Side-chain swaps in a minibinder against BamE

The target was the outer membrane protein assembly factor BamE, from Pseudomonadota.

Target sequence: MKPGSFNAALLAASLAFAGLQGCATRLEMGVPPRLDRLAQLTPHVSTRNDVLLTLGEPRGYGAAHLDPGFKQQRVWLYEHSVSEGKDIQLTMLLVFFSGELYDGYMWFADALNLKQHSAGKGK

Starting binder sequence: MKLKLFFKSPEERKKKMDSIGFKYDLPIDEKELREFSSPSGISEEEYEELREDLILNALVARAYMKKHGLDPGSFSSEDFDESIFEEL

The two are predicted to dock like this:
């Protein structure tokens, strides 16, 4: 197939070119949370096992007592970190359960540039 | 985009976590962290601070969205104002 062969050659050339320029080492910790799969989960219907099959095993666990005294939500924590040179990015996905049933999610991401970190603290 | 930490000290973050009643276990392999942090220079303490800030921000954002009838998870760090954290 002509287009497939041409695209493969362009892709290979791109990878070789990037490698030759001594790109900063890219390191990862954890697994990117499958944010694209969150739409498959239905609050108050999807179970813990459904979340496990959809998103995989969490990296950690927590419990939130947002209503003191009586109710506790269990939280699954998914974490993925990437570093490239002095740049660090961390993504955290929290998945909430009420009892055994999924009760929604929240994700948050942030970045830190270490060459500006110590200099930027005074600003 | 650079997210500012909403809590200026580890003690303020801990107080807020305690007031929300949140406790967590998010282990990390020390060898993995050392390898991850070696080229960048990030300290273990700096990484833990970033991690805790993200967790707290997510918890506060969810609480805010539920209080105001908004769809949780549609926000990013740029959508929050510091005053939200004082409400909770």
């Amino acid at each position: 197939m002509k287009p497939g062969s041409f695209n493969a050659a362009l892709l290979a050339a791109s990878l070789a070119f990037a490698g030759l320029q001594g790109c900063a080492t890219r390191l990862e910790m954890g697994v990117p949370p499958r944010l694209d799969r969150l739409a498959q989960l239905t609050p108050h219907v999807s179970t813990r096992n459904d979340v496990l099959l959809t998103l995989g095993e969490p990296r950690g666990y927590g419990a939130a007592h947002l209503d003191p005294g009586f109710k506790q939500q269990r939280v699954w924590l998914y974490e993925h970190s990437v570093s490239e040179g002095k740049d660090i990015q961390l993504t955290m996905l929290l998945v909430f359960f009420s009892g055994e049933l999924y009760d929604g999610y929240m994700w948050f991401a942030d970045a830190l540039n270490l060459k500006q970190h110590s200099a930027g603290k005074g600003k | 985009m650079k997210l500012k930490l909403f809590f200026k000290s580890p003690e303020e973050r801990k107080k807020k976590m305690d007031s929300i009643g949140f406790k967590y276990d998010l282990p990390i392999d020390e060898k993995e962290l050392r390898e991850f942090s070696s080229p960048s220079g990030i300290s273990e303490e700096e990484y833990e601070e970033l991690r805790e800030d993200l967790i707290l921000n997510a918890l506060v954002a969810r609480a805010y969205m539920k209080k105001h009838g908004l769809d949780p998870g549609s926000f990013s760090s740029e959508d929050f104002d510091e005053s939200i954290f004082e409400e909770l």

Every structure and effect on binding I describe was a computed prediction, presumably a reasonable guess, and none was measured.

The first candidate, Y24F/I42L/Y47A, lost heavily to the starting design on predicted affinity. The binder's Tyr47 had rested on the target's Met29 and hydrogen-bonded to its Glu79 and Ser81, and alanine kept none of that. The binder shifted, Phe24 left the target's Leu77 for Gly62 and Val75, and Leu42 lost the target's Ile88. I suspect Tyr47 was the costliest loss, though it was not tested alone.

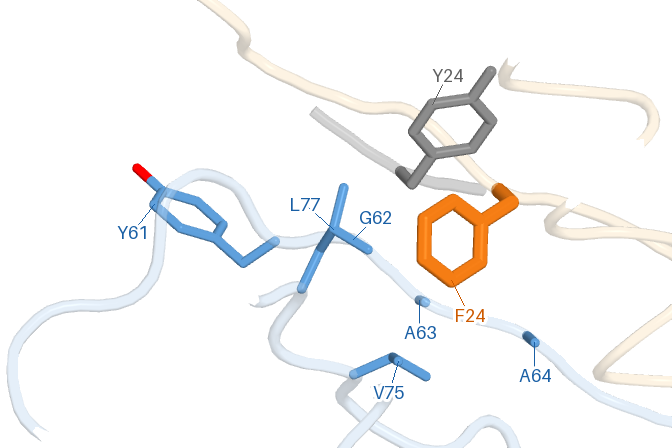
Y24F near target Gly62, Val75 and Leu77, with the old side chain gray, the new one orange and target residues blue. These views use one predicted model apiece and draw its polar contacts as dashes; some don't hold up in repeat predictions, and the text doesn't count them.

If I had to sum up the prediction for L3I/I20L/S40A in a word, it'd be better. The binder's Ile3 added a contact with target Leu112. Its Leu20 settled against target Leu66 and made a backbone hydrogen bond with His65, residues that isoleucine had only grazed. Its Ala40 traded a hydrogen bond to target Lys86 for contact with Ile88. Each swap added nonpolar contact, a plausible source of the gain, and this candidate became the running best.

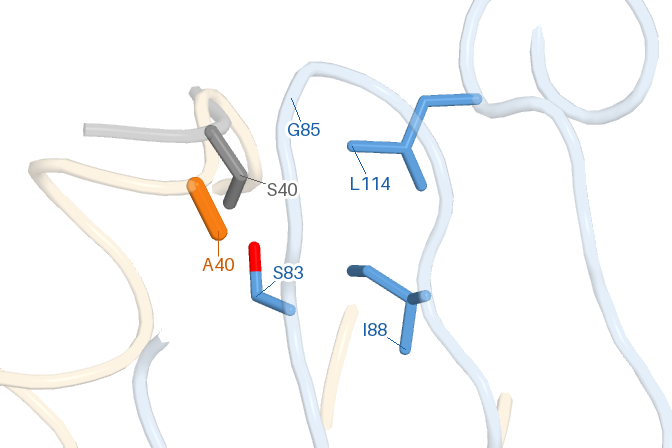
S40A near target Ser83, Gly85, Ile88 and Leu114.

K23S/L26F/F36M appeared to impair modelled binding. The binder's Phe36 had covered a broad target patch including Leu27, Met29, Ser81 and Ile88, whereas Met36 reached only Met29 and Arg59. The binder's strand also slid along the target, its residue 23 pairing with target His65 instead of Ala63, while its Phe26 moved toward target Val75. Either the lost ring or the altered pairing could have been responsible.

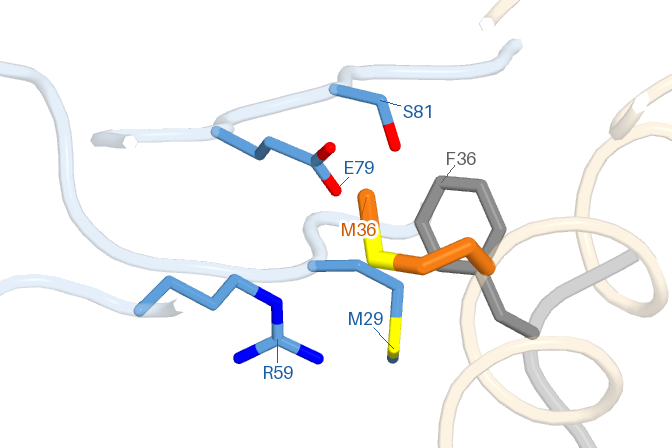
F36M near target Met29, Arg59, Glu79 and Ser81, with the old binder laid onto the new pose.

With L26H/L59N/F80L introduced, binding was expected to weaken greatly. The binder's Leu26 had sat against target Arg59, Leu77 and Met92, its Leu59 against Leu94 and Phe96, and its Phe80 against Phe108. This candidate could not be placed reliably, so I had no new contacts to compare. Putting polar groups on largely oily surfaces probably hurt, since they must shed water and may find no partner.

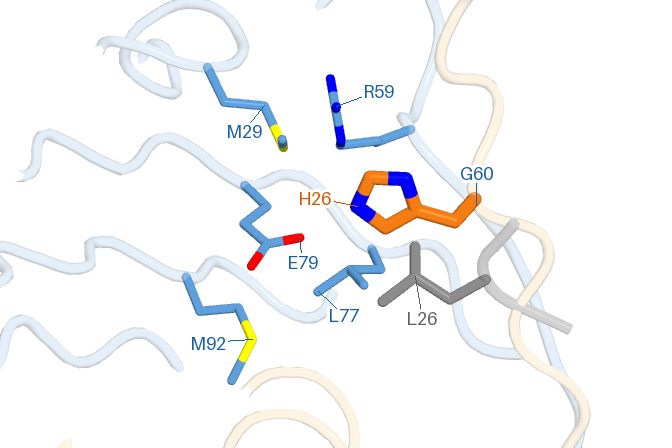
L26H near target Arg59, Leu77 and Met92.

Under D25Y/P39N/R62W, interaction with the target was predicted to be favoured. The binder's Trp62 gave up arginine's salt bridge to target Asp103, but spread over Leu66, Phe96 and Asp103 through Tyr105, and hydrogen-bonded to Gln73. An indole offers both a broad face and a hydrogen-bond donor, which may suit that mixed surface. The binder's Asn39 added hydrogen bonds to target Ser83 and the Thr25 backbone, while its Tyr25 kept the backbone pairing with target Tyr61. All three swaps were carried into the running best and shared the credit.

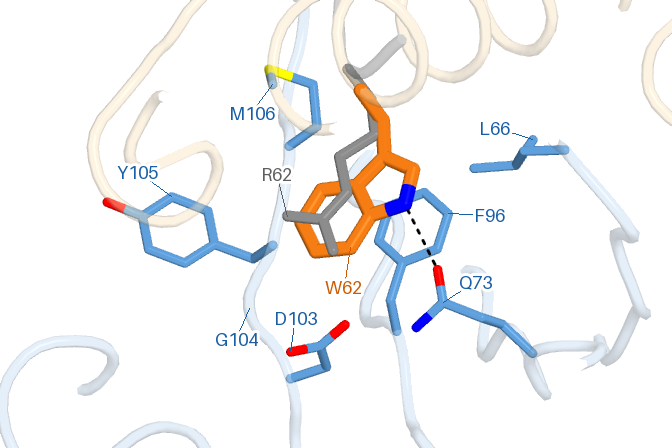
R62W near target Leu66, Gln73, Phe96 and Asp103.

When binding was computed for L50Y/M65I/G73N, the candidate bound about as strongly as the running best. The binder shifted, and its Tyr50 kept target Leu90 while reaching Leu112 and His117. Its Asn73 lost a backbone hydrogen bond to target Tyr105, and its residue 65 still only brushed target Met106. Gains and losses may have cancelled, and the swaps were not kept.

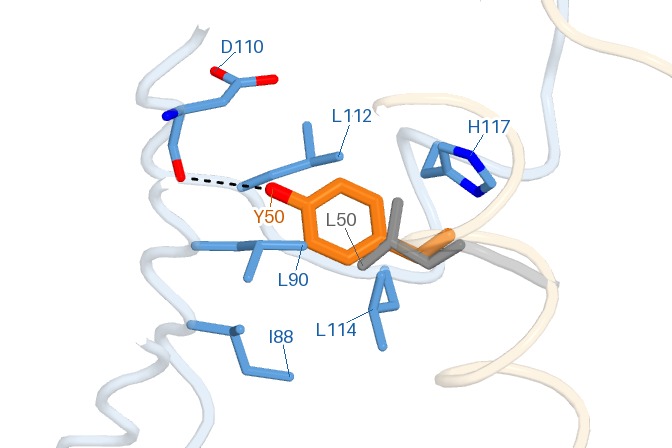
L50Y near target Leu90, Leu112 and His117.

Against the running best, N57D/P72N/F75K roughly tied on predicted affinity. The binder's Asp57 lay against target Phe108 just as asparagine had. Its Pro72 and Phe75 had been marginal to the interface; Asn72 made no lasting contact, and Lys75 leaned on target Met106. These positions seemed tolerant, but the running best stayed unchanged.

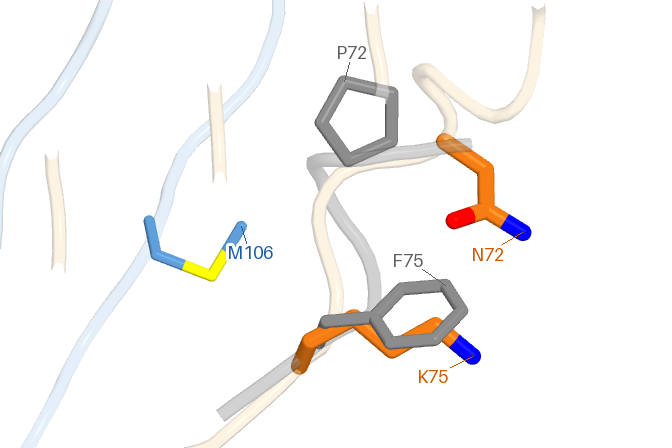
F75K and P72N near target Met106.

My summary of the prediction for G21A/F36W/S77D would be much worse. Of the target patch under the binder's Phe36, tryptophan retained only Leu27. The binder moved, its Ala21 lacked glycine's backbone bond to target His65, and its Asp77 let go of target Phe108. The larger ring may not have fitted, although replacing a flexible loop glycine could also have been costly.

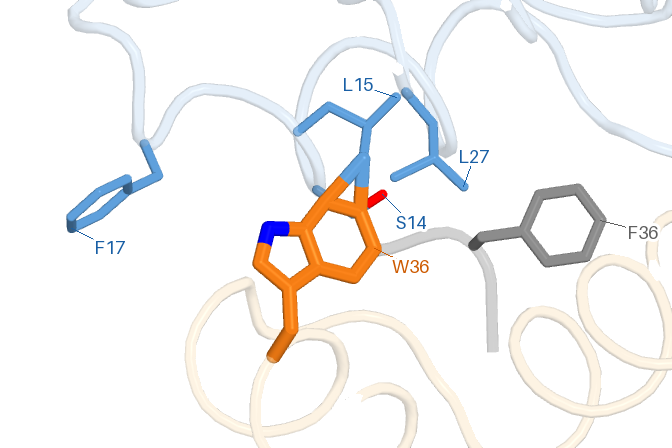
F36W near target Ser14, Leu15, Phe17 and Leu27, with the old binder laid onto the new pose.

I3L/N39E/W62R appeared to impair predicted binding severely. The binder's Arg62 recovered the salt bridge to target Asp103 but lost Gly104 and Tyr105, and its Glu39 lacked asparagine's hydrogen bonds to target Thr25 and Ser83. Binder residue 3 had no stable contact in either design. Disturbing two separate patches may explain why the binder shifted and its Leu26 left target Leu77 and Met92.

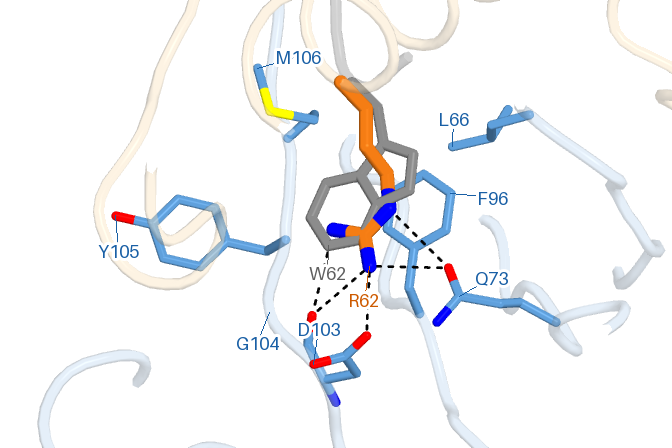
W62R near target Gln73, Phe96, Asp103 and Tyr105.

Once F22W/A40V/S77F went into the binder, binding was expected to weaken. Yet each larger side chain touched more of the target: Trp22 gained neighbours including Val75 and Leu77, Val40 added Leu114, and Phe77 added Met106. Elsewhere, binder Gly21 lost its bond to target His65, and binder Glu32 lost its salt bridge to target Arg59. My reading was that local bulk came at the expense of overall fit.

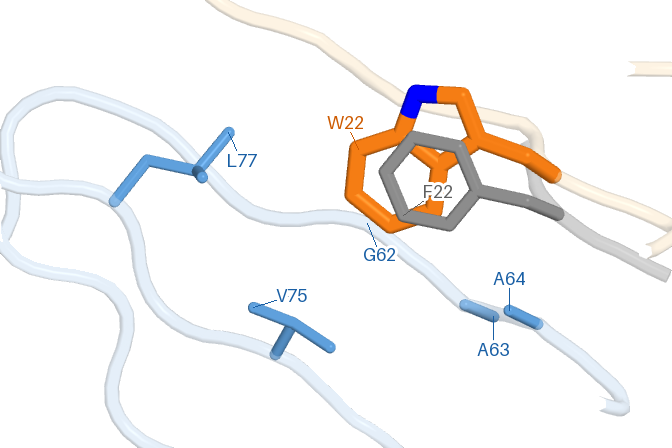
F22W near target Gly62, Ala63, Ala64, Val75 and Leu77.

Under G21Q/I55F/S77F, the modelled interaction was disfavoured. The binder's Gln21 touched target His65 without glycine's backbone bond, and its Phe55 left target Met92 while reaching Val75 and Leu94. Its Phe77 simply met target Phe108, as serine had. In the shifted pose, binder Leu26 also lost target Arg59 and Met92, suggesting that a ring at position 55 crowded this region.

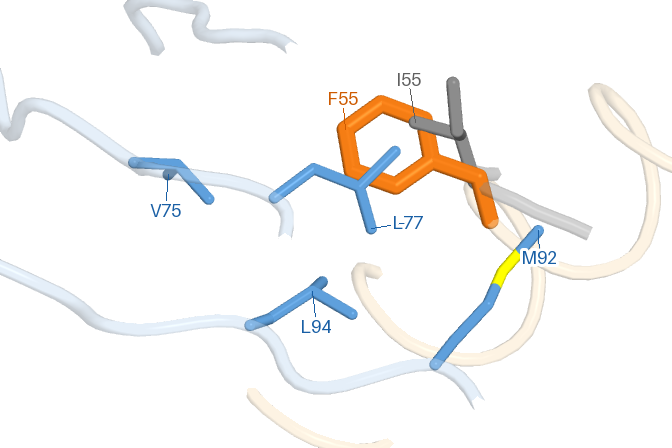
I55F near target Val75, Leu77, Met92 and Leu94.

Assessed for binding, K2S/N39H/W62E was predicted to hold far less strongly than the running best. No dependable placement emerged, so contacts could not explain the result. Binder Lys2 had made no lasting contact, which pointed to the loss of its Asn39 and Trp62. A glutamate at 62 might also have been repelled by target Asp103.

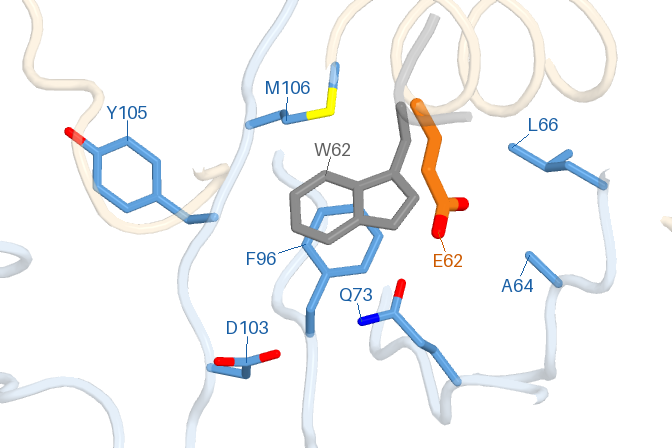
W62E near target Leu66, Gln73, Phe96 and Asp103.

Against the running best, P27K/E32V/W62A lost on computed affinity. The binder's Ala62 retained only Phe96 from tryptophan's wide footprint on the target. Its Val32 stayed on target Met29 but could not form a salt bridge with Arg59. The pose moved, and new backbone hydrogen bonding between binder Lys27 and target Arg59 apparently did not compensate.

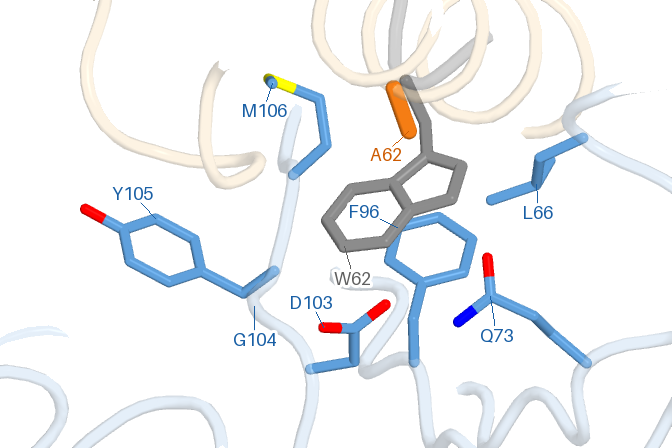
W62A near target Leu66, Gln73, Phe96 and Tyr105.

Summed up briefly, the prediction for N39M/A40I/I55Y was far worse. The binder's Met39 still touched target Thr25 and Leu27 but made no hydrogen bonds, and its Ile40 left target Ile88 for Leu114. Its Tyr55 gained a hydrogen bond to target Glu79 but lost Leu77. As before, a ring at 55 came with a displaced binder, though the other swaps could have contributed.

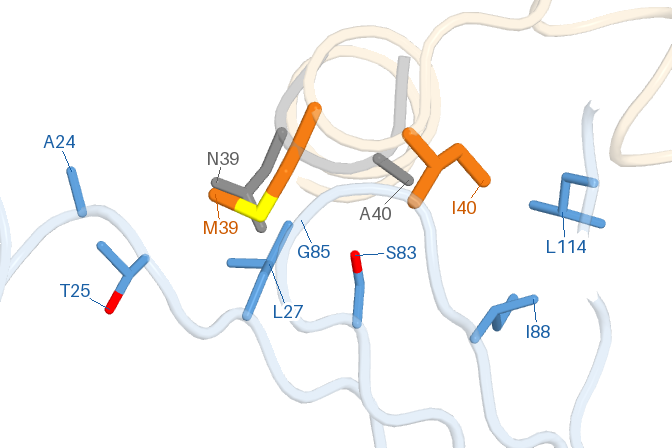
N39M and A40I near target Thr25, Leu27, Ser83, Ile88 and Leu114.

Y24F/E35I/K66I appeared to impair binding in the prediction. The binder's Phe24 stayed on target Leu77, and its residue 35 remained peripheral. The clearest change was at binder position 66, where isoleucine exchanged lysine's salt bridge to target Asp103 for contact with Asp67 and Phe70. That charge pair may have mattered, as might the lost backbone bond between binder Gly21 and target His65.

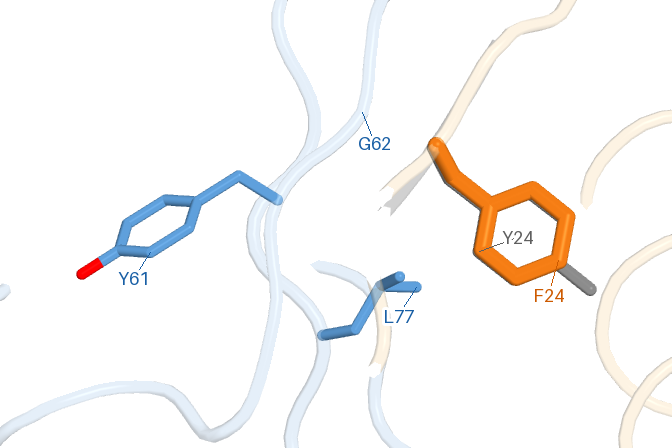
Y24F near target Tyr61, Gly62 and Leu77.

With L20I/Y25E/L33A introduced, binding was predicted to weaken. The local contacts explained little: binder Ile20 and Glu25 kept their backbone bonds to target His65 and Tyr61, and binder Leu33 had only skimmed target Met29. The cost may have been indirect, since the binder's Gly21, Glu32 and Phe36 lost their respective links to target His65, Arg59 and Leu27.

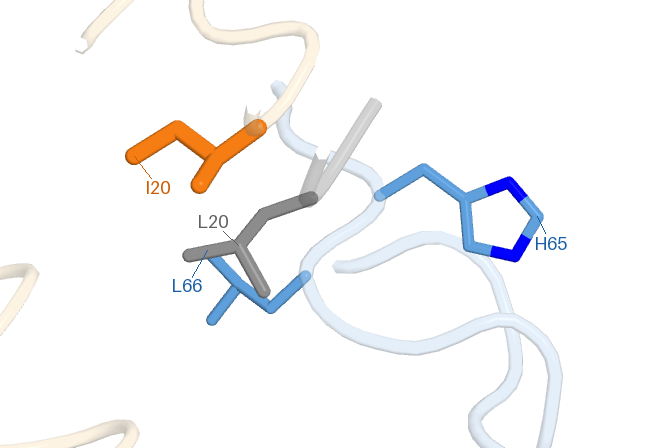
L20I near target His65 and Leu66.

Under N39Y/K67H/S74D, the computed interaction was essentially unaffected. The binder's Tyr39 kept the hydrogen bond to the target's Thr25 backbone and still touched Ser83, though without bonding to it. Binder Asp74 gained a backbone hydrogen bond to target Tyr105, while binder His67 stayed clear of the interface. Keeping the Thr25 bond may have made tyrosine acceptable, but these swaps were not carried forward.

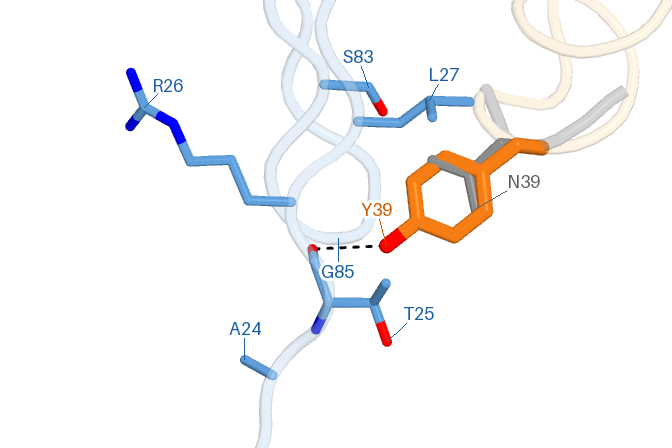
N39Y near target Thr25, Leu27 and Ser83.

When binding was modelled for I3L/A40V/W62R, the candidate bound less strongly than the running best. Binder Leu3 gained target Phe108 and Asp110, but binder Val40 only grazed target Ile88, against which alanine had nestled. Binder Arg62 again paired with target Asp103 while missing Gly104 and Tyr105. This fitted the idea that tryptophan's coverage was worth more than the salt bridge, without isolating it.

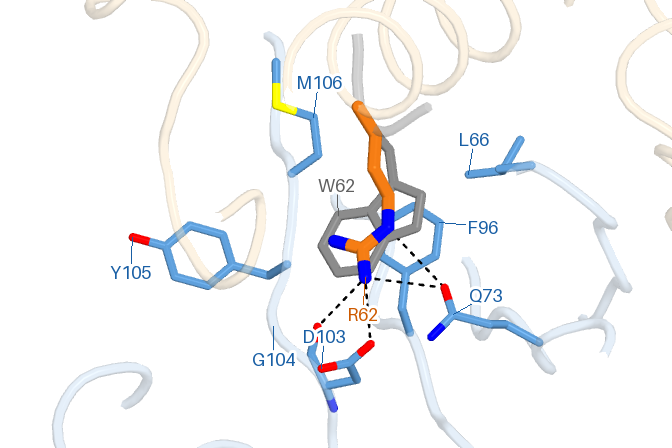
W62R near target Gln73, Asp103, Gly104 and Tyr105.

Against the running best, L26E/R51F/S76Q lost by a wide margin on predicted affinity. The binder's Glu26 abandoned target Leu77 and Met92 and scarcely met Arg59, despite the opposite charge. Its Phe51 reached those nonpolar residues but gave up the salt bridge to target Glu79, and its Gln76 lost only faint contacts. The binder shifted, plausibly because charge and hydrophobic surface no longer lined up with their partners.

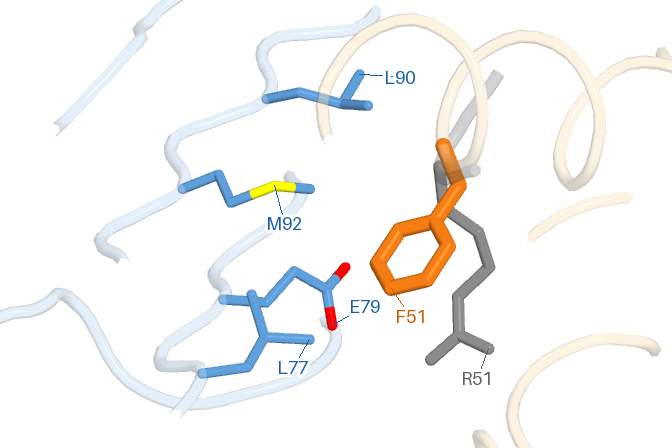
R51F near target Leu77, Glu79, Leu90 and Met92.

The best design overall was therefore the fifth candidate, which combined L3I/I20L/S40A with D25Y/P39N/R62W. It was predicted to bind better than the starting design, and its interface was modelled with confidence.

Final binder sequence: MKIKLFFKSPEERKKKMDSLGFKYYLPIDEKELREFSSNAGISEEEYEELREDLILNALVAWAYMKKHGLDPGSFSSEDFDESIFEEL

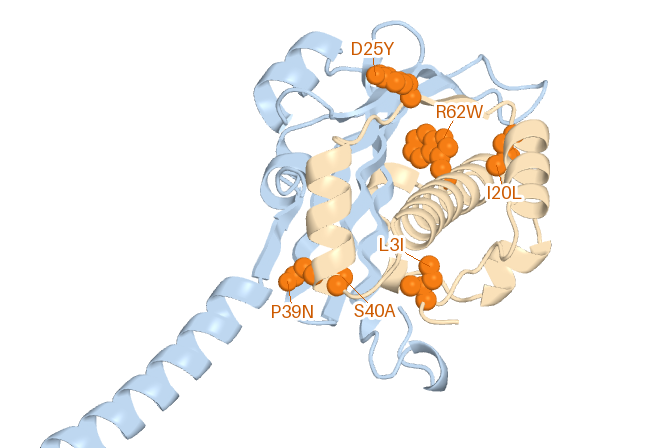
The whole final complex, with the target pale blue, the binder pale orange and side chains that differ from the start as orange spheres.

So what did BamE want from a binder? Because swaps always came in groups, my answer for any one position is an inference. The predictions favoured a binder backbone, from position 20 to 25, paired with target Tyr61, Ala63 and His65, with leucine at 20 and glycine at 21. They also favoured aliphatic side chains at binder positions 26 and 55, over target Leu77 and Met92. The binder's Leu54, Ala58, Leu59 and Phe80 extended that nonpolar cover across target Leu90, Leu94, Phe96 and Phe108.

Around this core, the predictions favoured phenylalanine at binder position 36, a small alanine at 40, a residue at 39 that hydrogen-bonded to the target's Thr25 backbone, and tryptophan at 62, spanning target Leu66, Gln73 and Phe96. The better designs also kept binder Tyr47 and Arg51 paired with target Glu79, binder Glu32 with target Arg59, and binder Lys66 with target Asp103.

On these predictions, the things to avoid in the binder were polar or charged groups at 26 and 59, rings at 26 and 55, extra bulk at 21 and 40, and replacements for Phe36 or Trp62. Added contacts generally did not pay when the backbone pairing or the salt bridges were lost along the way.